Interviewer: The target is the serine/threonine-protein kinase BtrW from Planctomycetota: MMWSEQAPISLRIFSLPAQLPVVRAAVEKTCELLGFDDQTTGQVVLSVDEALTNIIKHAYKSACDRPIEIELSVLETEALPALRISLRDYGCWVDPSLIRSRDLHDIRPGGLGVHIMKNCMDSVDYRQADGGGTLLTMTKNLPVQAREA

The starting nanobody, numbered sequentially along its chain, is: QVQLVESGGGLVQAGDSLTLSCAASGRTSDVHYMGWFRQHPGKEREFVASILRFFGVKYYADSVKGRFTISRDDVKNMVYLQMNSLKPEDTAVYYCAASLRARRSSGPDGYNYWGQGTQVTVSS

Modelled complex:
């Protein structure tokens, strides 16, 4: 039993845009080590970028001194294993039912970000977190083993 | 630069369990995943199981899923294959393999290093 290999990777940053490239690098490397191709890695990174931007701009109203907690793990289900990325903020809860495509006449940054995440990831789930704030959980199925010649 | 040595093969009866071990030595820090293949007489090597170093993600061929378990001890550079509920159809030479590539493969061409193999024979 290799217990430490299943332990999540946790990052805690502030809502300072200068720190976001560090999160992107961690996510990108995680995808690389899990065997995702470049296109899929790009989709995951883009989704994390949009999620982080939404937290800073909307949950924290561009405050730069609020905590953001990120967790990277592998979710092992009976169907397919998946990379699980969770983001926790301590701002105002944003009910995702209030973000509808019809209510976003133009591609606005906030609405476009949620749309991008749902198109790029296999699941996107927003929940009110215990103790305040929002817990966003996204998953991306690990690559299916390709047949080789 | 990486050497793999299998052990634990032998003769067992159908329904028995057996554990194969693979010791890795050399420049193992660049190894991204390891796996087990098997070769039935007169056939090509076929994929059995693999384990990714990162997060310990495991993959199995359909024919062994639920009966075999792959595991890894990264500190000892060991990979194990626990084989339960063995059938005569599991009779083969079992090979340990290692890959330097992050992208996993089910085919033998995706693996850079191979052991010499260990015979498993399951009598009915």
């Amino acid at each position: 039993m290799m217990w430490s290999e299943q332990a999540p990777i946790s990052l805690r940053i502030f809502s300072l845009p200068a720190q976001l490239p560090v999160v992107r690098a961690a996510v990108e490397k995680t995808c690389e080590l899990l065997g995702f191709d470049d296109q899929t890695t790009g989709q995951v990174v883009l989704s994390v970028d949009e999620a982080l931007t939404n937290i800073i701009k909307h949950a924290y109203k561009s405050a730069c001194d609020r905590p953001i907690e990120i967790e990277l793990s592998v979710l092992e289900t009976e169907a397919l294993p998946a990379l699980r990325i969770s983001l926790r903020d301590y701002g105002c809860w944003v009910d995702p039912s209030l973000i509808r495509s019809r209510d976003l006449h133009d591609i606005r940054p906030g609405g476009l970000g949620v749309h991008i995440m749902k198109n790029c990831m296999d699941s996107v789930d927003y929940r009110q977190a215990d103790g305040g704030g929002t817990l966003l959980t996204m998953t991306k199925n690990l690559p299916v083993q390709a047949r080789e010649a | 630069q990486v050497q793999l040595v299998e052990s634990g093969g032998g003769l067992v009866q159908a329904g028995d369990s057996l554990t194969l071990s693979c010791a890795a030595s050399g420049r193992t820090s660049d190894v991204h995943y390891m796996g087990w293949f098997r070769q039935h007489p007169g056939k090509e090597r076929e994929f059995v199981a693999s384990i990714l170093r990162f997060f310990g993600v495991k993959y199995y061929a359909d024919s062994v899923k639920g009966r075999f378990t792959i595991s890894r001890d990264d500190v000892k550079n060991m990979v194990y294959l626990q084989m339960n509920s063995l059938k005569p159809e599991d009779t083969a030479v079992y090979y340990c393999a290692a890959s330097l590539r992050a992208r996993r493969s089910s085919g033998p061409d995706g693996y850079n290093y191979w052991g010499q193999g260990t015979q498993v024979t399951v009598s009915s």

Where do they meet?

Designer: The binder's CDR2 covers a hydrophobic patch around target I9, L33, L34 and V74, while CDR3 follows the target's C-terminal tail around Q145. All structures and binding effects here are computed, not measured.

Interviewer: Binder Y59 grazes target L142 and P143, while binder S106 rests against target Q145 and hydrogen-bonds to the A146 backbone. Is Y59R+S106L predicted to weaken binding?

Designer: Yes, it is, and the mutant has no reliable pose. Burying a charge or losing the hydroxyl could be responsible.

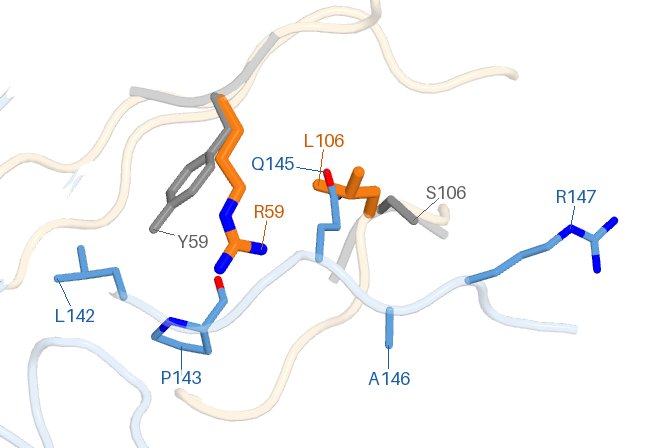
Y59R+S106L overlaid on the earlier pose near target L142, P143, Q145 and A146, with old side chains gray, new ones orange and target residues blue. Throughout, dashed lines are the polar contacts of just the one model drawn; the text goes by what most predictions agree on, which may be fewer bonds.

Interviewer: Binder F55 sits against target I9, S73 and V74, and binder G110 brushes target E148. Does F55M+G110H give the target a stronger predicted partner?

Designer: No, a far weaker one, with uncertain placement. Flexible methionine may fill the patch less well than a flat ring, though G110H could also contribute.

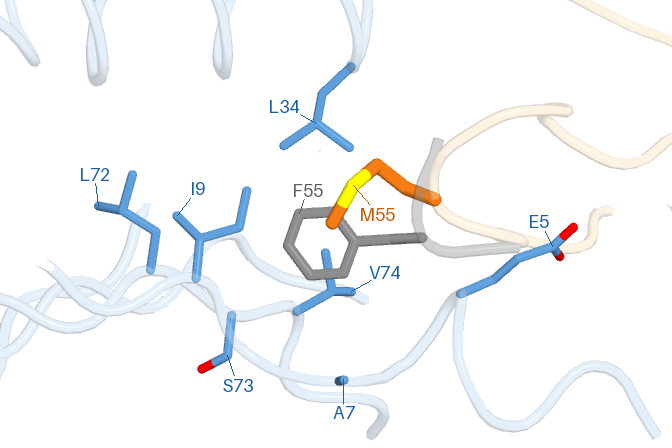
F55M overlaid on the earlier pose, near target I9, S73 and V74.

Interviewer: Binder R53 has no lasting contact, and Y59 only skims the tail. Does R53K+Y59R undermine the starting design's modelled binding?

Designer: Yes, severely, and no dependable pose emerges. Both Y59R mutants fare badly, which suggests arginine suits that spot poorly, but neither isolates it.

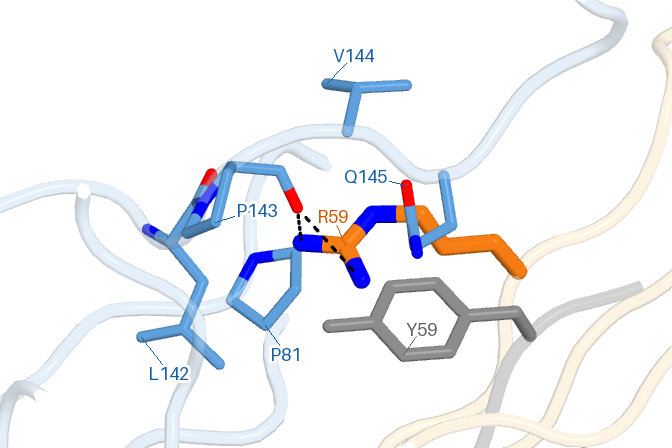
Y59R beside target P81, L142 and P143.

Interviewer: Binder F54 nestles against target I9, T30, L33 and L34, next to F55. Would swapping in F54Y+F55S improve the predicted binding?

Designer: No, it's a large setback, with no trustworthy pose. Adding hydroxyls and removing a ring probably suits this greasy patch badly.

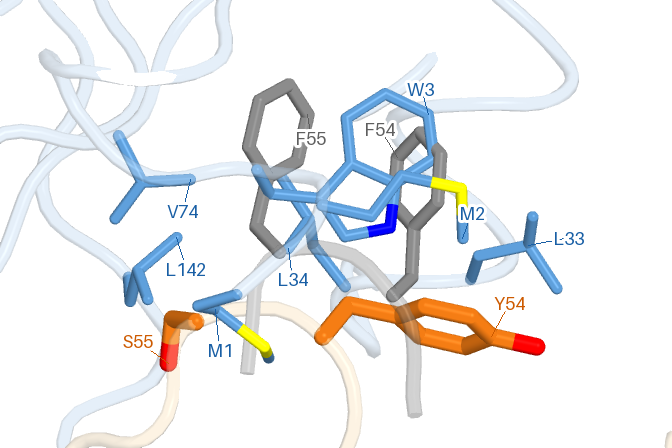
F54Y+F55S with target L33, L34 and V74.

Interviewer: Binder H32 lightly touches target L33, and S106 bonds to the tail. What is the net computed effect of H32V+S106T?

Designer: A large loss. The pose is too uncertain for contacts to explain it, so the starting design remains the current lead.

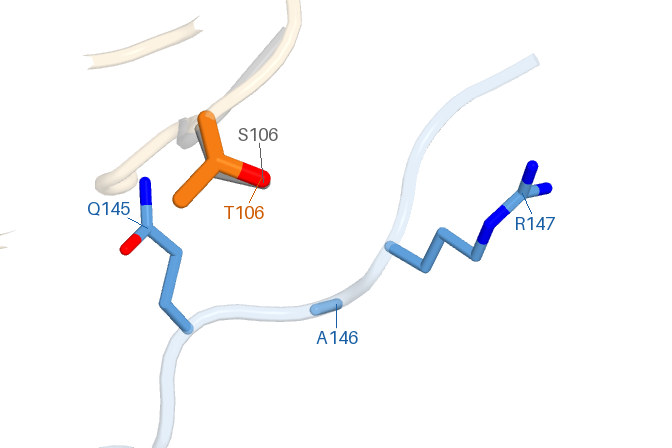
S106T overlaid on the earlier pose, near target Q145, A146 and R147.

Interviewer: Binder R104, like S106, lies against target Q145, and it also hydrogen-bonds to it. Is R104L+S106T expected to weaken binding?

Designer: No, it strengthens predicted binding and becomes the current lead. L104 packs against target V144, both new residues pair backbone to backbone with Q145, and T106 also bonds to the R147 backbone. Elsewhere, binder R45 reaches target R147 and binder Y59 meets V144. Strand-like pairing may steady the tail, but neither substitution earns sole credit.

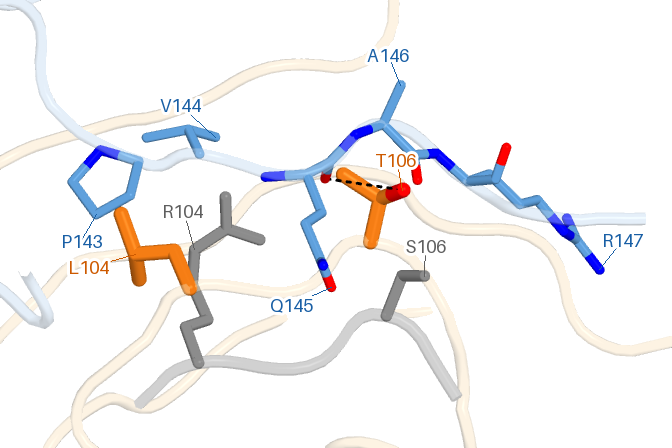
R104L+S106T along target V144, Q145 and R147.

Interviewer: Binder G56 skims target Q6 and E76, while binder R103 leans on target G35 and P143. Does G56S+R103F make a stronger partner in the predictions?

Designer: No, a much weaker one, without a credible pose. The CDR2 turn may need glycine's flexibility, or phenylalanine may suit the area near acidic target D37 poorly.

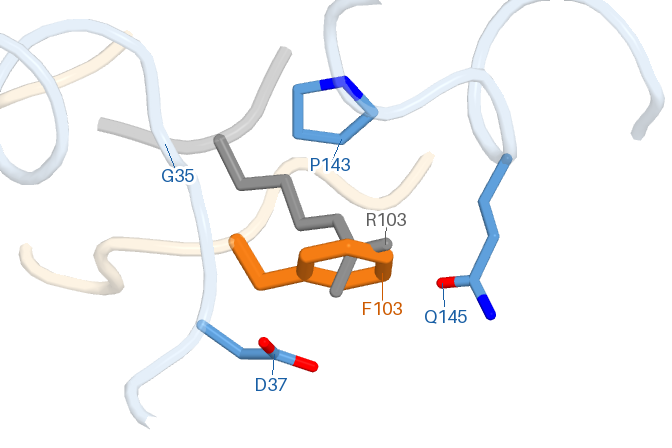
R103F near target G35, D37 and P143.

Interviewer: Binder V57 fits against target V74, P81 and L142, and T106 grips the tail's backbone. Does V57Y+T106E undermine the current lead's predicted binding?

Designer: Yes, badly, leaving its placement in doubt. Tyrosine may overfill valine's niche, and glutamate lacks threonine's hydrogen-bond-donating hydroxyl.

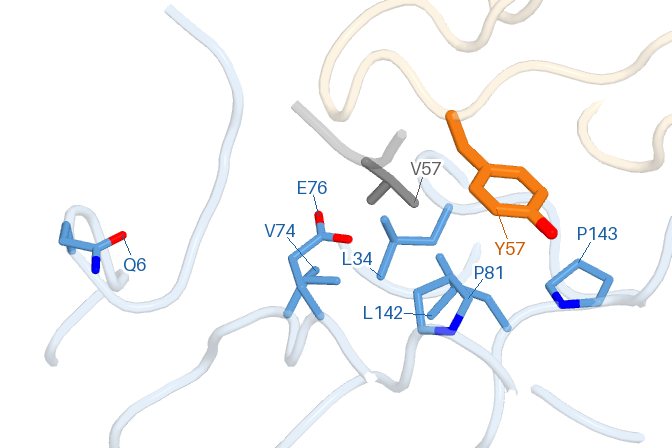
V57Y among target V74, P81 and L142.

Interviewer: Binder A102 grazes target E32 through G35, and binder D109 has no stable contact. Would moving to A102H+D109E improve modelled binding?

Designer: Yes, an improvement, and both carry forward. H102 packs against target L33, while E109 touches target E148 and bonds to its backbone despite their like charges. Binder R103 gains a salt bridge to target D37. Longer reach may help at either position.

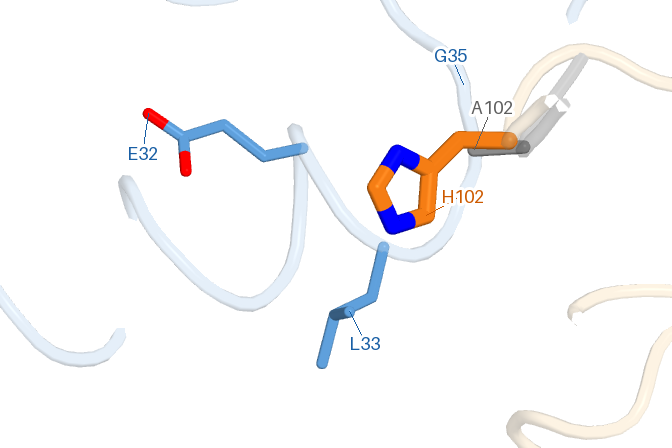
A102H beside target E32, L33 and G35.

Interviewer: Binder F55 now adds a backbone hydrogen bond to target Q6, and binder Y59 rests on target P81 and V144. What is the net predicted effect of F55Q+Y59L?

Designer: A heavy loss, with an unreliable pose. Every mutant replacing F55 has suffered, which points toward the ring, though each carries another substitution.

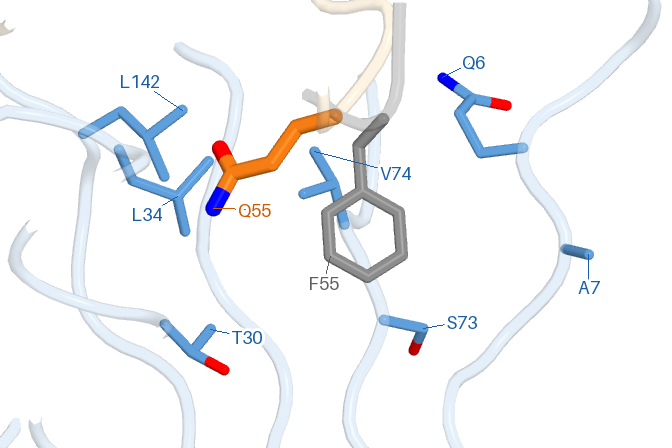
F55Q overlaid on the earlier pose, near target Q6, S73 and V74.

Interviewer: With Y59 still on those two target residues, is Y59I alone predicted to weaken binding?

Designer: No, it strengthens it in the model, giving a new current lead. I59 keeps only the P81 contact, and binder R103 loses target G35 and D37. A compact branched side chain may fit better, but the contacts don't explain the gain.

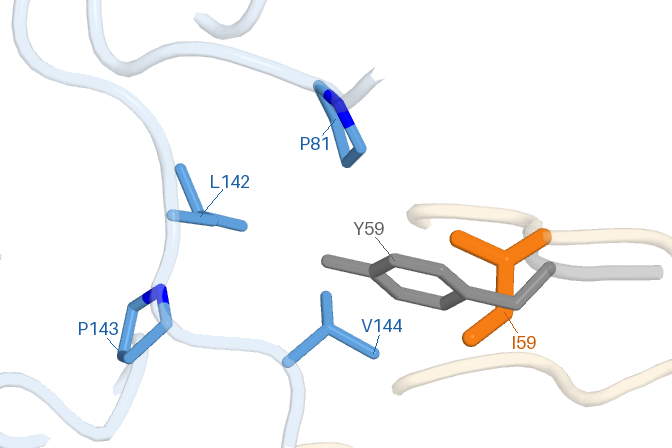
Y59I with target P81, L142 and V144.

Interviewer: Binder S105 hydrogen-bonds to the target's Q145 backbone, and binder G107 brushes Q145 and R147. Does S105R+G107S offer a stronger computed partner?

Designer: No, a far weaker one. Neither new residue holds a contact, binder E44 and R45 lose target R147, and binder R103 leaves target P143. Bulky arginine may disturb the loop's fit along the tail.

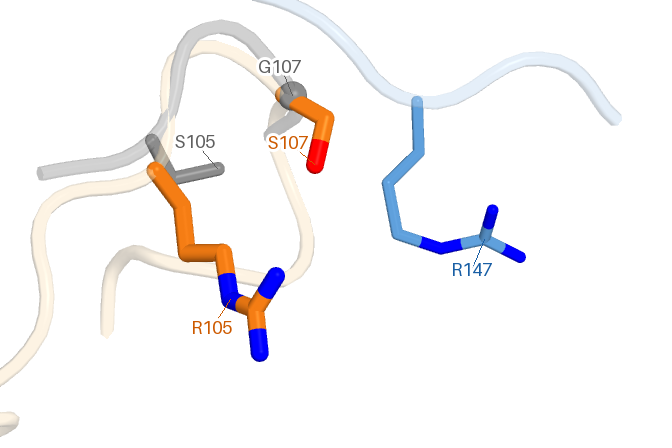
S105R+G107S near target R147, with the earlier binder overlaid on the new pose.

Interviewer: Binder E109 touches target E148 and bonds to its backbone, with their negative charges close together. Does E109L undermine predicted binding?

Designer: Yes, it does. Leucine still touches E148 but cannot make that hydrogen bond, and binder P108 loses target R147, although binder F55 gains a backbone bond to target S4. The polar contact may be worth more than the repulsion costs.

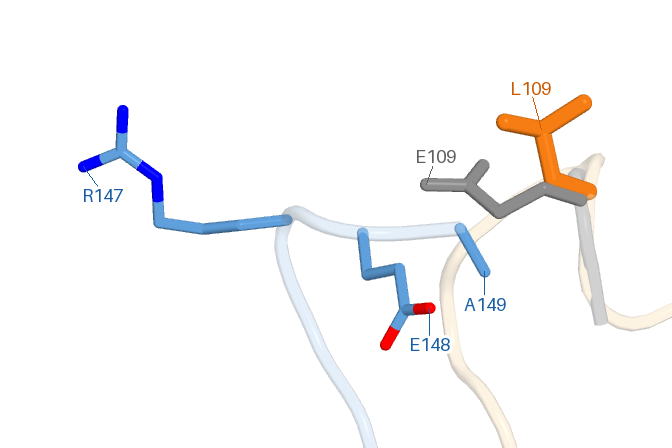
E109L beside target R147, E148 and A149.

Interviewer: Binder G56 barely reaches target Q6 and E76, and binder K58 forms a salt bridge with target E5. Would adopting G56Y+K58R improve expected binding?

Designer: No, it's a setback. Y56 only grazes E5 and Q6, and R58 has a backbone hydrogen bond to E76 in place of the bridge. Binder F55 gains target A7 and L34, apparently too little to offset losing the bridge or the glycine.

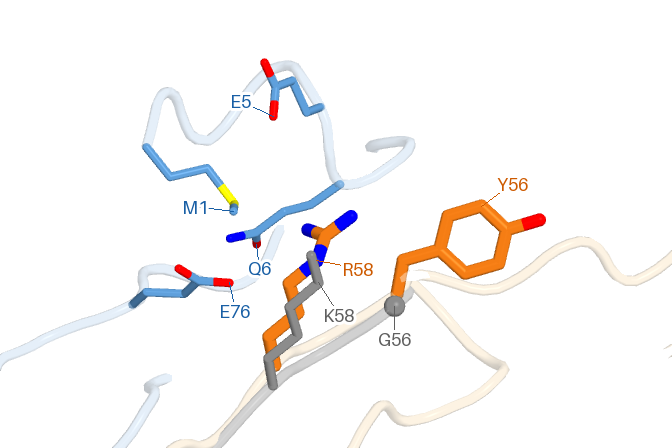
G56Y+K58R near target E5, Q6 and E76.

Interviewer: Binder R53 now skims target Q6, and S105 bonds to the Q145 backbone. What is the net modelled effect of R53Q+S105N?

Designer: A large loss. Q53 just brushes target W3, and N105 touches Q145 without the hydrogen bond. Binder E44 and R45 lose target R147, and binder E109 loses its bond to E148. Serine's small hydroxyl may matter, though R53Q clouds that inference.

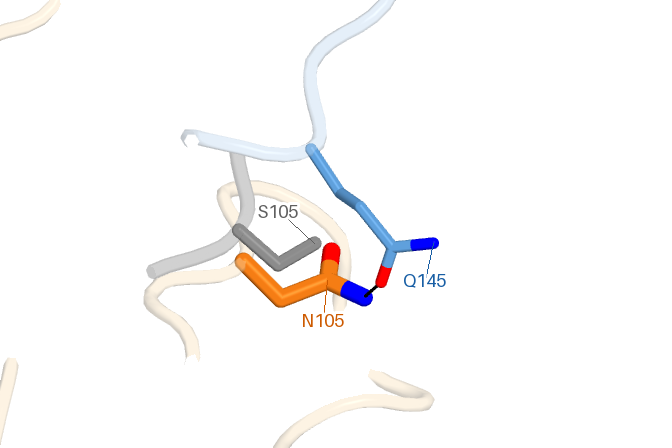
S105N beside target Q145.

Interviewer: Binder Y33 has no persistent contact, and G107 only skims target Q145 and R147. Is Y33I+G107L predicted to weaken binding?

Designer: No, predicted binding strengthens, and both are kept. I33 stays clear of the target, while L107 packs along Q145, A146 and R147, and binder S105 hydrogen-bonds to Q145. Binder E44, R45 and P108 lose R147, so those contacts seem dispensable. Leucine's packing is a plausible cause, but Y33I could help indirectly.

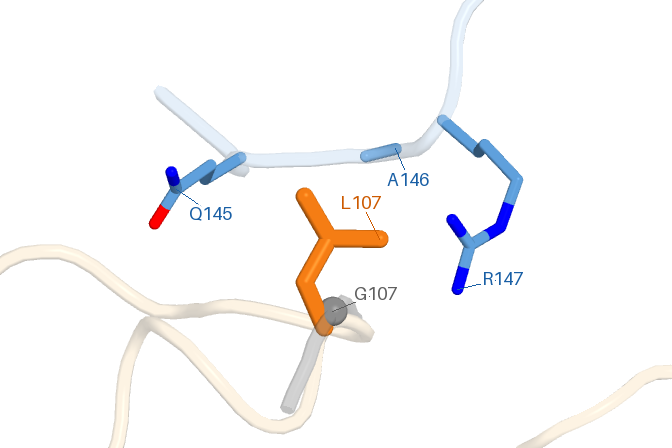
G107L along target Q145, A146 and R147.

Interviewer: Which design comes out best overall?

Designer: That mutant, carrying Y33I+Y59I+A102H+R104L+S106T+G107L+D109E. It is predicted to bind far better than the start, with a confidently modelled interface: QVQLVESGGGLVQAGDSLTLSCAASGRTSDVHIMGWFRQHPGKEREFVASILRFFGVKIYADSVKGRFTISRDDVKNMVYLQMNSLKPEDTAVYYCAASLRHRLSTLPEGYNYWGQGTQVTVSS

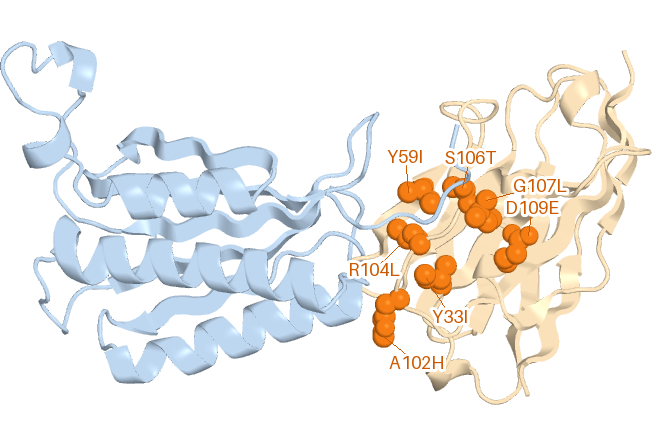
The final complex, with the target pale blue, the binder pale orange and side chains that differ from the start as orange spheres.

Interviewer: So what does this target want from a binder?

Designer: The predictions favor hydrophobic cover from CDR2. Binder L52, F54 and F55 cover the patch around target I9, L33, L34 and V74, with compact V57 and I59 against target P81. In CDR3, H102 rests on target L33 and R103 on P143.

They also favor a close grip on the target's tail. Binder L104 and T106 pair with the Q145 backbone, S105 supplies a small hydroxyl, and L107 adds nonpolar packing. Glutamate beats leucine at binder position 109, although its contact is not evident in the final interface.

They disfavor giving up the phenylalanines or G56, enlarging V57 or S105, and putting charge at binder positions 59 or 106. Those warnings come from paired substitutions, often with uncertain poses, so the individual positions deserve some caution.